Designing a minibinder against an acid sugar phosphatase

A tryptophan sat in the middle of the site, on a helix of the target, an acid sugar phosphatase. Isoleucine and leucine side chains lay nearby, with charged residues around them. The binder was a 64-residue miniprotein with two helices joined by an acidic loop. All structures and effects described here were computed, with each design judged at its predicted interface, and none was measured.

Target sequence: MKDYRLFLIDLDGTIYRGKDTIESGVRFVKRLDEAGLDYLFLTNNTTRTPQMVADKLAGHGVKTDVSKIYTPSMATASYILEKEAKRPIGVYIIGQIGLWKEILDRPEFYYDEENPDYVIVGMDTDLTYHKLMVATRCIHRGAVFIGTNSDQNLPVGKELRPGNGSICAALEVASGQKPLFIGKPEAIIVNRALDLAGVKAEEALIVGDNYPTDIMAGINSGVDTLLTLTGVTQKADLAGLTPPTYLVNDLDEFSL

Starting binder: DEERRRRRRRRLLKTLRSLREYYFQQFERARTSGDDDDDDDDFDETNFEFMFELFLKILKRLLE

Co-folded model of the target and the binder:
């Protein structure tokens, strides 16, 4: 193994699948802890707070805390704070508590349904026509349109429900403006995580199960990639694609 | 000055009102839903606790 300083580790399909635990993923995190190697859990989820994510990981046997969790909500806040010089910053939010709290906990932001600087769109299972109408109006008035992630679907058991990408697509059609996406596979979330950790791209390894999101996030940001076949991507899906830096059947196969 | 404090106060009050409405939307959903028991549908009392925590944080800023 190359000498990595930071592991960016996906959750769904890597550490757990719903209520089921992926034991090789749990053991991998334990091996990182034992080796004194640094890591962040890098998820596309914005419905949970970092504490909720840490609690879910604890339920699967991963002892952790909020300092190890990195979400598109955090990356969105970080991105805006770096790019936007204006203070205070007005925002309109479509999303759930994980997004609301992450943005509005910061005193630089305030909520504005009339003329915000940004419309931030994350997964919202209580989406309404009214919310779409307000977001569309704000974008027409000049607000920057941000989507926390582009995931097409939200898997719930065996069902595929609309994901945040679907909500953003409706707003793109209505507003005539394309969203800036933050989450995987975009480089933005990776770059914000690297900056937080004080680590260069060549010093990090992305670990995940999903080629279109996890592996492409690494490719797009110049970070090495470790694909584990414990989740969404199957070996046959890799035909014709840029290979990941490492490929394993499960994370027990990856030596630190 | 006093005008900047008034604008700041107005912004914080609007934020609190919007958060309250988000809270009631979530509360009404929890009260009337046939719970479908999905693993990513983690709507529970913890969610309300975080909403309340956020509300209190913004309220503290208003009182400063």
């Amino acid at each position: 193994m190359k000498d990595y300083r930071l592991f960016l580790i996906d959750l769904d399909g890597t550490i757990y699948r719903g209520k089921d635990t992926i034991e090789s993923g749990v053991r991998f995190v334990k091996r990182l802890d034992e080796a004194g190697l640094d890591y962040l859990f890098l998820t596309n989820n914005t419905t949970r707070t970092p504490q909720m994510v840490a609690d879910k990981l604890a339920g699967h046997g991963v002892k952790t805390d909020v300092s190890k969790i990195y979400t598109p909500s955090m990356a969105t806040a970080s991105y805006i704070l770096e790019k936007e010089a204006k203070r205070p910053i007005g925002v309109y939010i479509i999303g759930q508590i994980g997004l609301w709290k992450e943005i509005l906990d910061r005193p630089e932001f305030y909520y504005d349904e009339e003329n915000p600087d940004y419309v931030i769109v994350g997964m919202d299972t209580d989406l309404t026509y009214h919310k779409l109408m307000v977001a569309t109006r704000c974008i027409h008035r000049g607000a920057v349109f941000i989507g926390t992630n582009s995931d097409q679907n939200l898997p719930v058991g065996k069902e595929l429900r609309p994901g945040n990408g679907s909500i953003c697509a409706a707003l793109e059609v209505a507003s005539g403006q394309k969203p800036l996406f933050i989450g995987k596979p975009e480089a933005i979330i990776v770059n914000r995580a690297l900056d937080l950790a004080g680590v260069k791209a060549e010093e990090a390894l992305i670990v995940g199960d999903n080629y279109p999101t996890d592996i492409m996030a690494g490719i797009n940001s110049g970070v090495d990639t470790l694909l584990t076949l414990t989740g969404v991507t199957q070996k046959a899906d890799l035909a014709g694609l840029t290979p990941p830096t490492y490929l394993v059947n499960d994370l027990d196969e990856f030596s630190l | 000055d006093e005008e900047r404090r008034r604008r700041r106060r107005r912004r914080l009050l609007k934020t609190l009102r919007s958060l309250r409405e988000y809270y009631f939307q979530q509360f009404e959903r929890a009260r009337t839903s046939g719970d479908d028991d999905d693993d990513d549908d983690d709507f529970d009392e913890t969610n309300f606790e975080f909403m309340f925590e956020l509300f209190l944080k913004i309220l503290k800023r208003l009182l400063e």

The binder's first helix reached the target's W100, Y111 and D126, while its second lay along the target's M52, I97, K101 and L104. Each mutant was made from the best design so far, called the reference, and compared with it. All changes were in the binder.

1. Y22K and R61I altered both helices. Y22 had rested against the target's Q96 and W100 and hydrogen-bonded to the backbone of I97. R61 had hydrogen-bonded to the target's backbone at L104 and D105 and touched P107. The mutant seemed, in prediction, to bind far less strongly than the reference and was dropped. It could not be placed reliably on the target. Lysine lacks tyrosine's ring and the isoleucine side chain cannot donate hydrogen bonds, so either change could have been responsible.

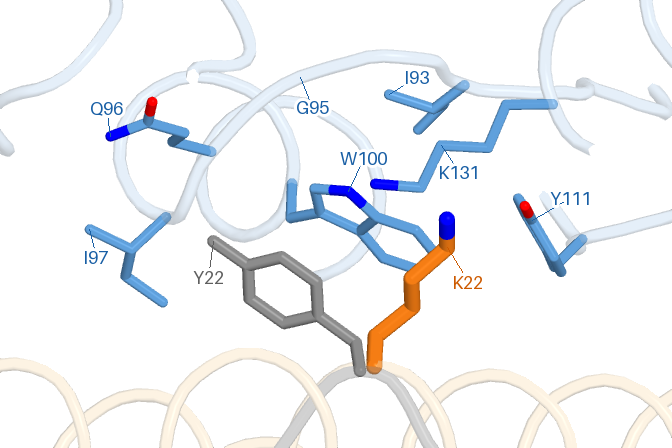
Y22K near the target's Q96, I97 and W100, with the old side chain gray, the new one orange and target residues blue. In every panel, a dashed line is a polar contact in that particular model; the text goes by what most predictions agree on, which may be fewer bonds.

2. L54F and K57P fell in the second helix, where L54 had nestled among the target's W100, K101, L104 and D105, and K57 had touched D105. The predicted effect on the binder's hold was a large loosening, and the pair was discarded. No dependable bound structure emerged. Proline tends to break helices and phenylalanine may have crowded the leucine's niche, but their effects were not separated.

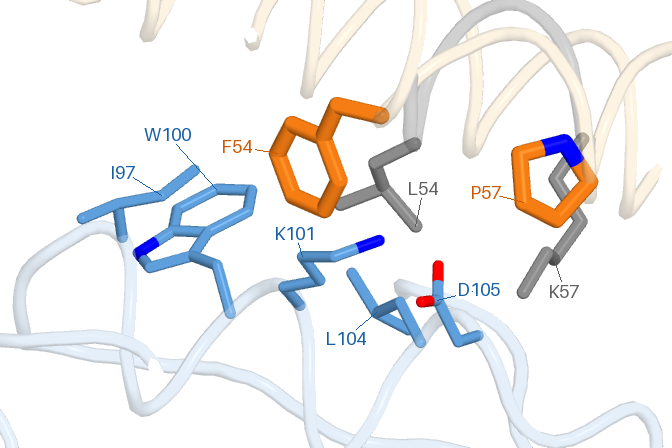
L54F and K57P beside the target's W100, K101, L104 and D105.

3. Q25F and F50W introduced larger aromatic side chains. Q25 had hydrogen-bonded to the target's K131 and the backbone of D126, while F50 had lain against the target's T49, Q51, M52, I97 and K101. With these changes the binder was expected to bind worse, so the reference stayed. W50 kept the same neighbors, but F25 merely rested on D126. The binder's Y22 lost its contact with the target's Q96 and its bond to I97, and the binder's E53 lost a salt bridge to the target's K101. The added bulk may have displaced these partners.

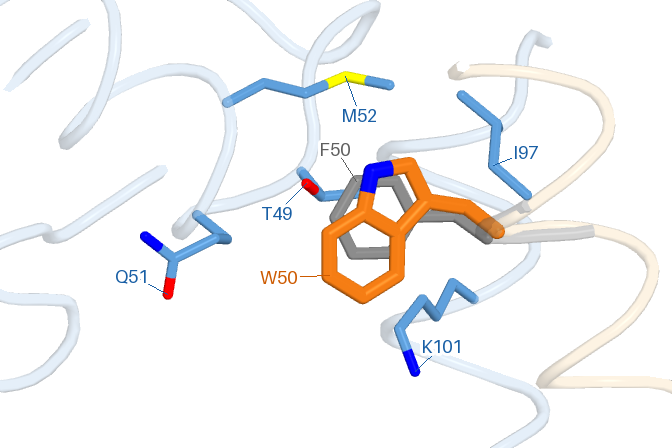
F50W among the target's T49, Q51, M52, I97 and K101.

4. D39N removed a charge from a loop residue that had only grazed the target's R48. The modelled interaction kept about the strength of the reference, and the change was not adopted. N39 found no lasting partner, and the aspartate had probably contributed little.

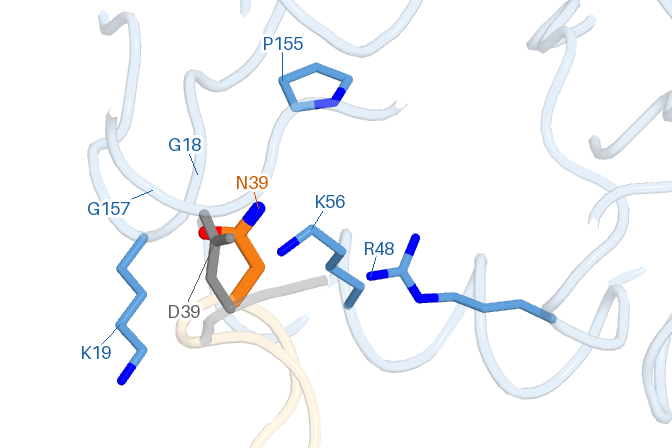
D39N near the target's K19 and R48.

5. S18Y, L19Y and L54M surrounded the central tryptophan. S18 had touched the target's Y111 and hydrogen-bonded to E113, L19 had leaned on the target's W100, and L54 had met the target's W100, K101, L104 and D105. This mutant appeared in the model to bind much more weakly and was set aside. Its position on the target was uncertain. Two new rings may have overfilled the space near W100, although the methionine could also have contributed.

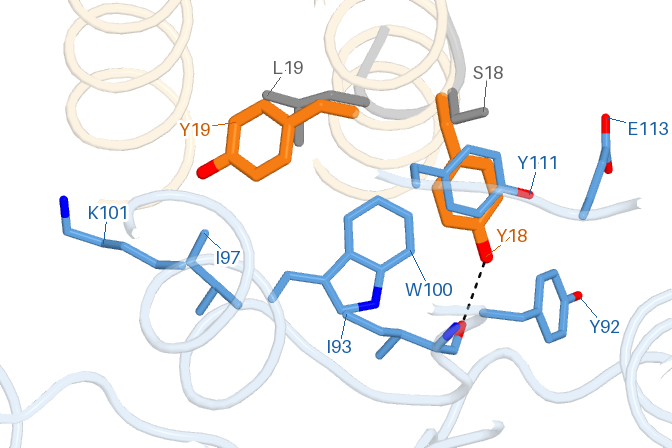
S18Y and L19Y near the target's W100, Y111 and E113.

6. T15R, Q25Y and F50E came next. T15 had fitted against the target's L104 and Y111, bonding to the latter's backbone. Q25 had bonded to the target's D126 and K131, and F50 had covered the patch around the target's M52 and I97. The computed hold became far looser, and none of the changes was kept. The prediction gave no trustworthy arrangement of the two chains. Placing charges against nonpolar surface at positions 15 and 50 was a plausible cost, though no single change could be blamed.

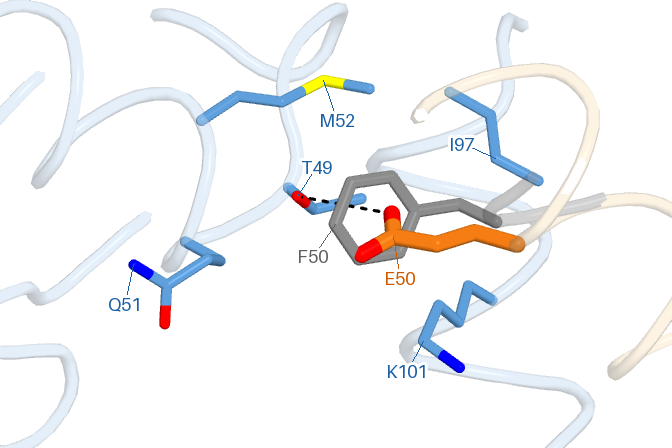
F50E facing the target's T49, Q51, M52, I97 and K101.

7. Q25R alone replaced the glutamine that had hydrogen-bonded to the target's K131 and the backbone of D126. With this change the binder was predicted to bind better, and the mutant became the reference. R25 formed a salt bridge with D126. That pairing apparently outweighed both the nearby positive charge of K131 and the loss of the hydrogen bond from the binder's S18 to the target's E113.

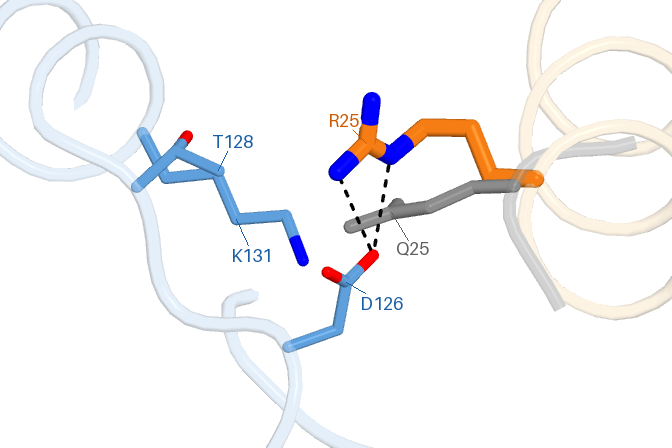
Q25R beside the target's D126, T128 and K131.

8. D41S, F50Y and M51I were made together. In the loop, D41 had brushed the target's R48. In the second helix, F50 had met the target's T49, Q51, M52, I97 and K101, and M51 had touched the target's I97. The predicted interaction gained strength over the reference, and all three changes were carried forward. S41 had no stable contact, Y50 kept the ring's neighbors except Q51, and I51 still met I97. The binder's L54 lost touch with the target's W100. These contacts did not explain the gain, and no change could be credited alone.

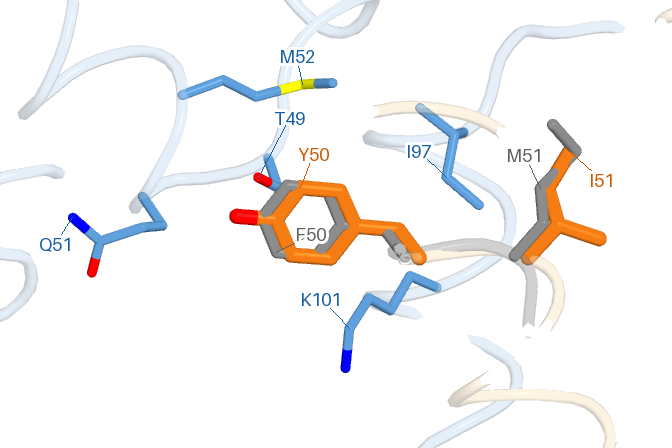
F50Y and M51I against the target's T49, Q51, M52, I97 and K101.

9. R11N shortened a first-helix side chain that had lain on the target's P88 and Y110. The mutant seemed, by computation, to bind about as strongly as the reference, which was retained. N11 still reached Y110 but not P88, and the binder's D39 lost contact with the target's K19. Arginine's length and charge appeared dispensable at this edge.

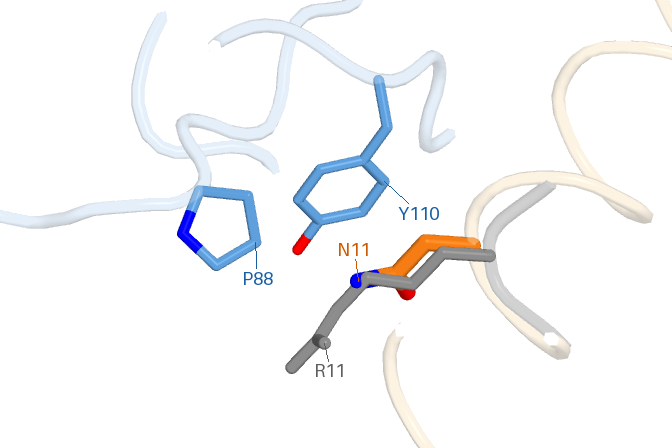
R11N next to the target's P88 and Y110.

10. R25K, R29V and Y50F were combined. R25 had made the salt bridge to the target's D126, R29 had hydrogen-bonded to the target's T125 and touched D126, and Y50 had covered the target's T49, M52, I97 and K101. The predicted hold was looser, so the changes were discarded. K25 and V29 still touched D126, but the salt bridge and hydrogen bonds were gone. F50 regained the target's Q51, and the binder's N47 settled against the target's M52. The lost polar bonds were a likely cause, though removing the tyrosine hydroxyl may also have mattered.

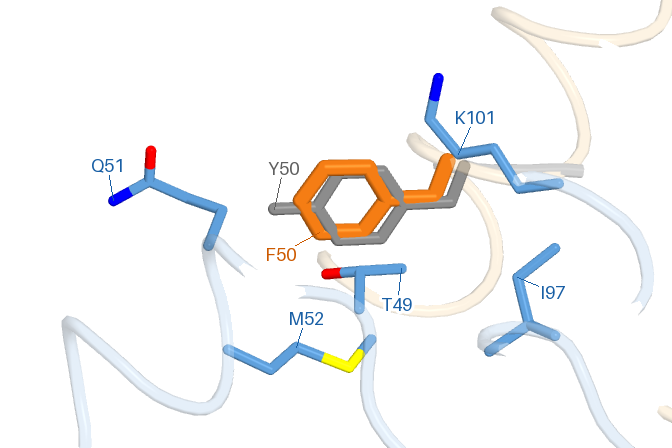
Y50F amid the target's T49, Q51, M52, I97 and K101.

11. R61F replaced only the arginine that had bonded to the target's backbone at L104 and D105 and rested on P107. Once this change was made, the binder was expected to bind far worse, and R61 was kept. No credible complex was obtained. Backbone carbonyls near the end of a helix readily accept hydrogen bonds from arginine, which suggested that R61 was an anchor a nonpolar ring could not replace.

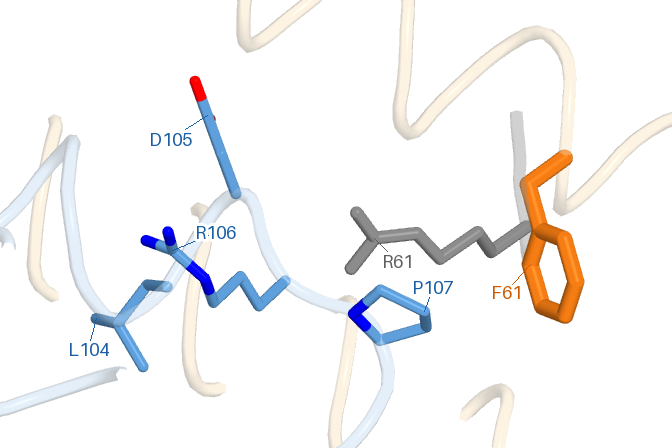
R61F by the target's L104, D105, R106 and P107.

12. R11W and R61M removed two arginines. R11 had contacted the target's P88 and Y110, while R61 had held the target's backbone at L104 and D105. The computed interaction lost a great deal of strength, and the mutant was abandoned. Its binding mode was unresolved. As with isoleucine and phenylalanine, methionine at 61 lacked arginine's hydrogen-bond donors. That could have sufficed, so the effect of W11 remained unknown.

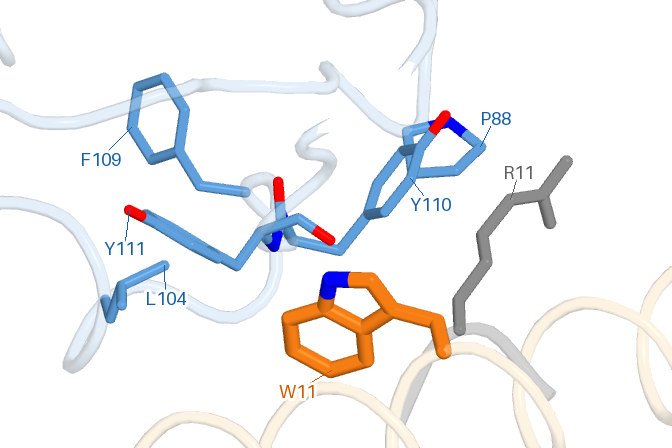
R11W, overlaid on the reference pose, with the target's P88, Y110 and Y111.

13. S18N and D39A altered the first helix and the loop. S18 had touched the target's W100 and Y111, and D39 had by now formed a salt bridge with the target's K19. Predicted binding seemed about as strong as before, and the reference stood. N18 kept only Y111, while A39 skimmed the target's K19 and V156. The binder's K14 gained a salt bridge to the target's D112, and the binder's E21 no longer sat near the like-charged target residue E113. Gains and losses may have cancelled.

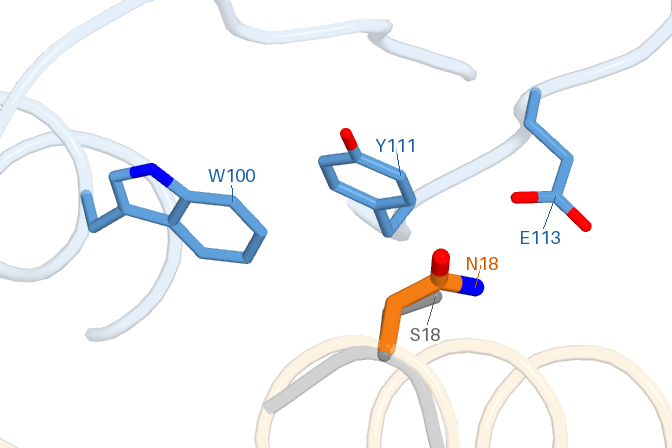
S18N near the target's W100, Y111 and E113.

14. L19V and N47S each shortened a side chain. L19 had leaned on the target's W100, and N47 had made slight contact with the target's M52 and I97. The modelled hold became tighter, and this mutant took over as the reference. V19 still met W100, and S47 grazed I97. The binder's L54 regained W100, although its K57 lost a salt bridge to the target's D105. Smaller side chains may have let the helices settle around the tryptophan, but neither change was tested alone.

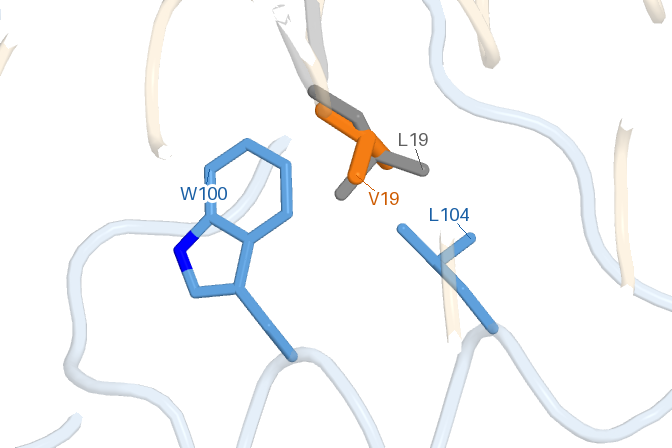
L19V against the target's W100 and L104.

15. I51A trimmed the second-helix isoleucine that had pressed on the target's I97. With this change the binder was predicted to bind better, and it was kept. A51 hardly reached I97, but the binder's D42 gained a backbone hydrogen bond to the target's Q96 and contact with L154. Meanwhile the binder's S18 left the target's W100, R25 lay less closely on the target's D126, and R29 lost its bond to the backbone of the target's T125. Removing bulk perhaps allowed the binder to shift and bring its loop closer.

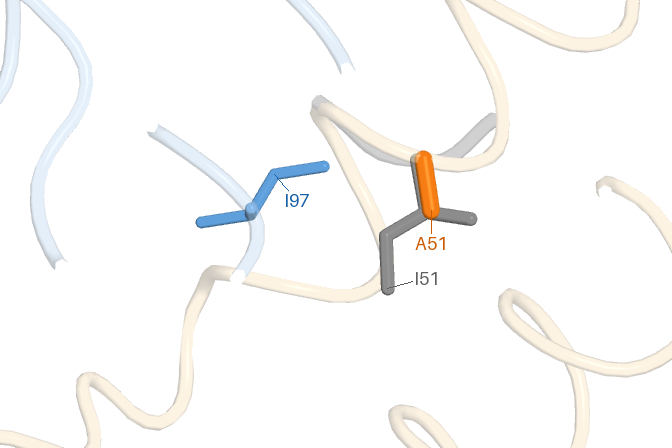
I51A opposite the target's I97.

Mutant 15 was the best design overall, with a confidently modelled interface and far stronger predicted binding than the start. It carried L19V, Q25R, D41S, N47S, F50Y and M51A.

Final binder: DEERRRRRRRRLLKTLRSVREYYFRQFERARTSGDDDDDDSDFDETSFEYAFELFLKILKRLLE

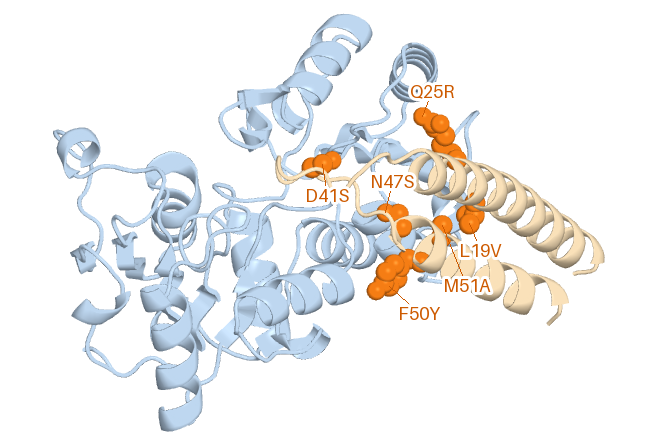
The final complex, with the target pale blue, the binder pale orange and side chains that differ from the start as orange spheres.

The predictions favored a closely fitted core around the target's W100, I97 and L104. The binder supplied it with tyrosines at 22 and 50, aliphatic side chains at 19 and 54, and threonine at 15, although these were never varied singly. Small residues were favored near the target's I97, most clearly alanine at binder position 51.

At the rim, the predictions favored arginine at binder position 61 for the target's backbone at L104 and D105, and arginine at 25 for the target's D126. The binder's R29, D42 and E53 added polar links to the target's T125, R48 and K101, respectively. Binder positions 11, 18 and 39 tolerated asparagine. The clearest thing to avoid was a nonpolar residue at 61. Larger rings in the core, charges at 15, 22 or 50, and proline in the second helix were also suspect, though each appeared only alongside other changes.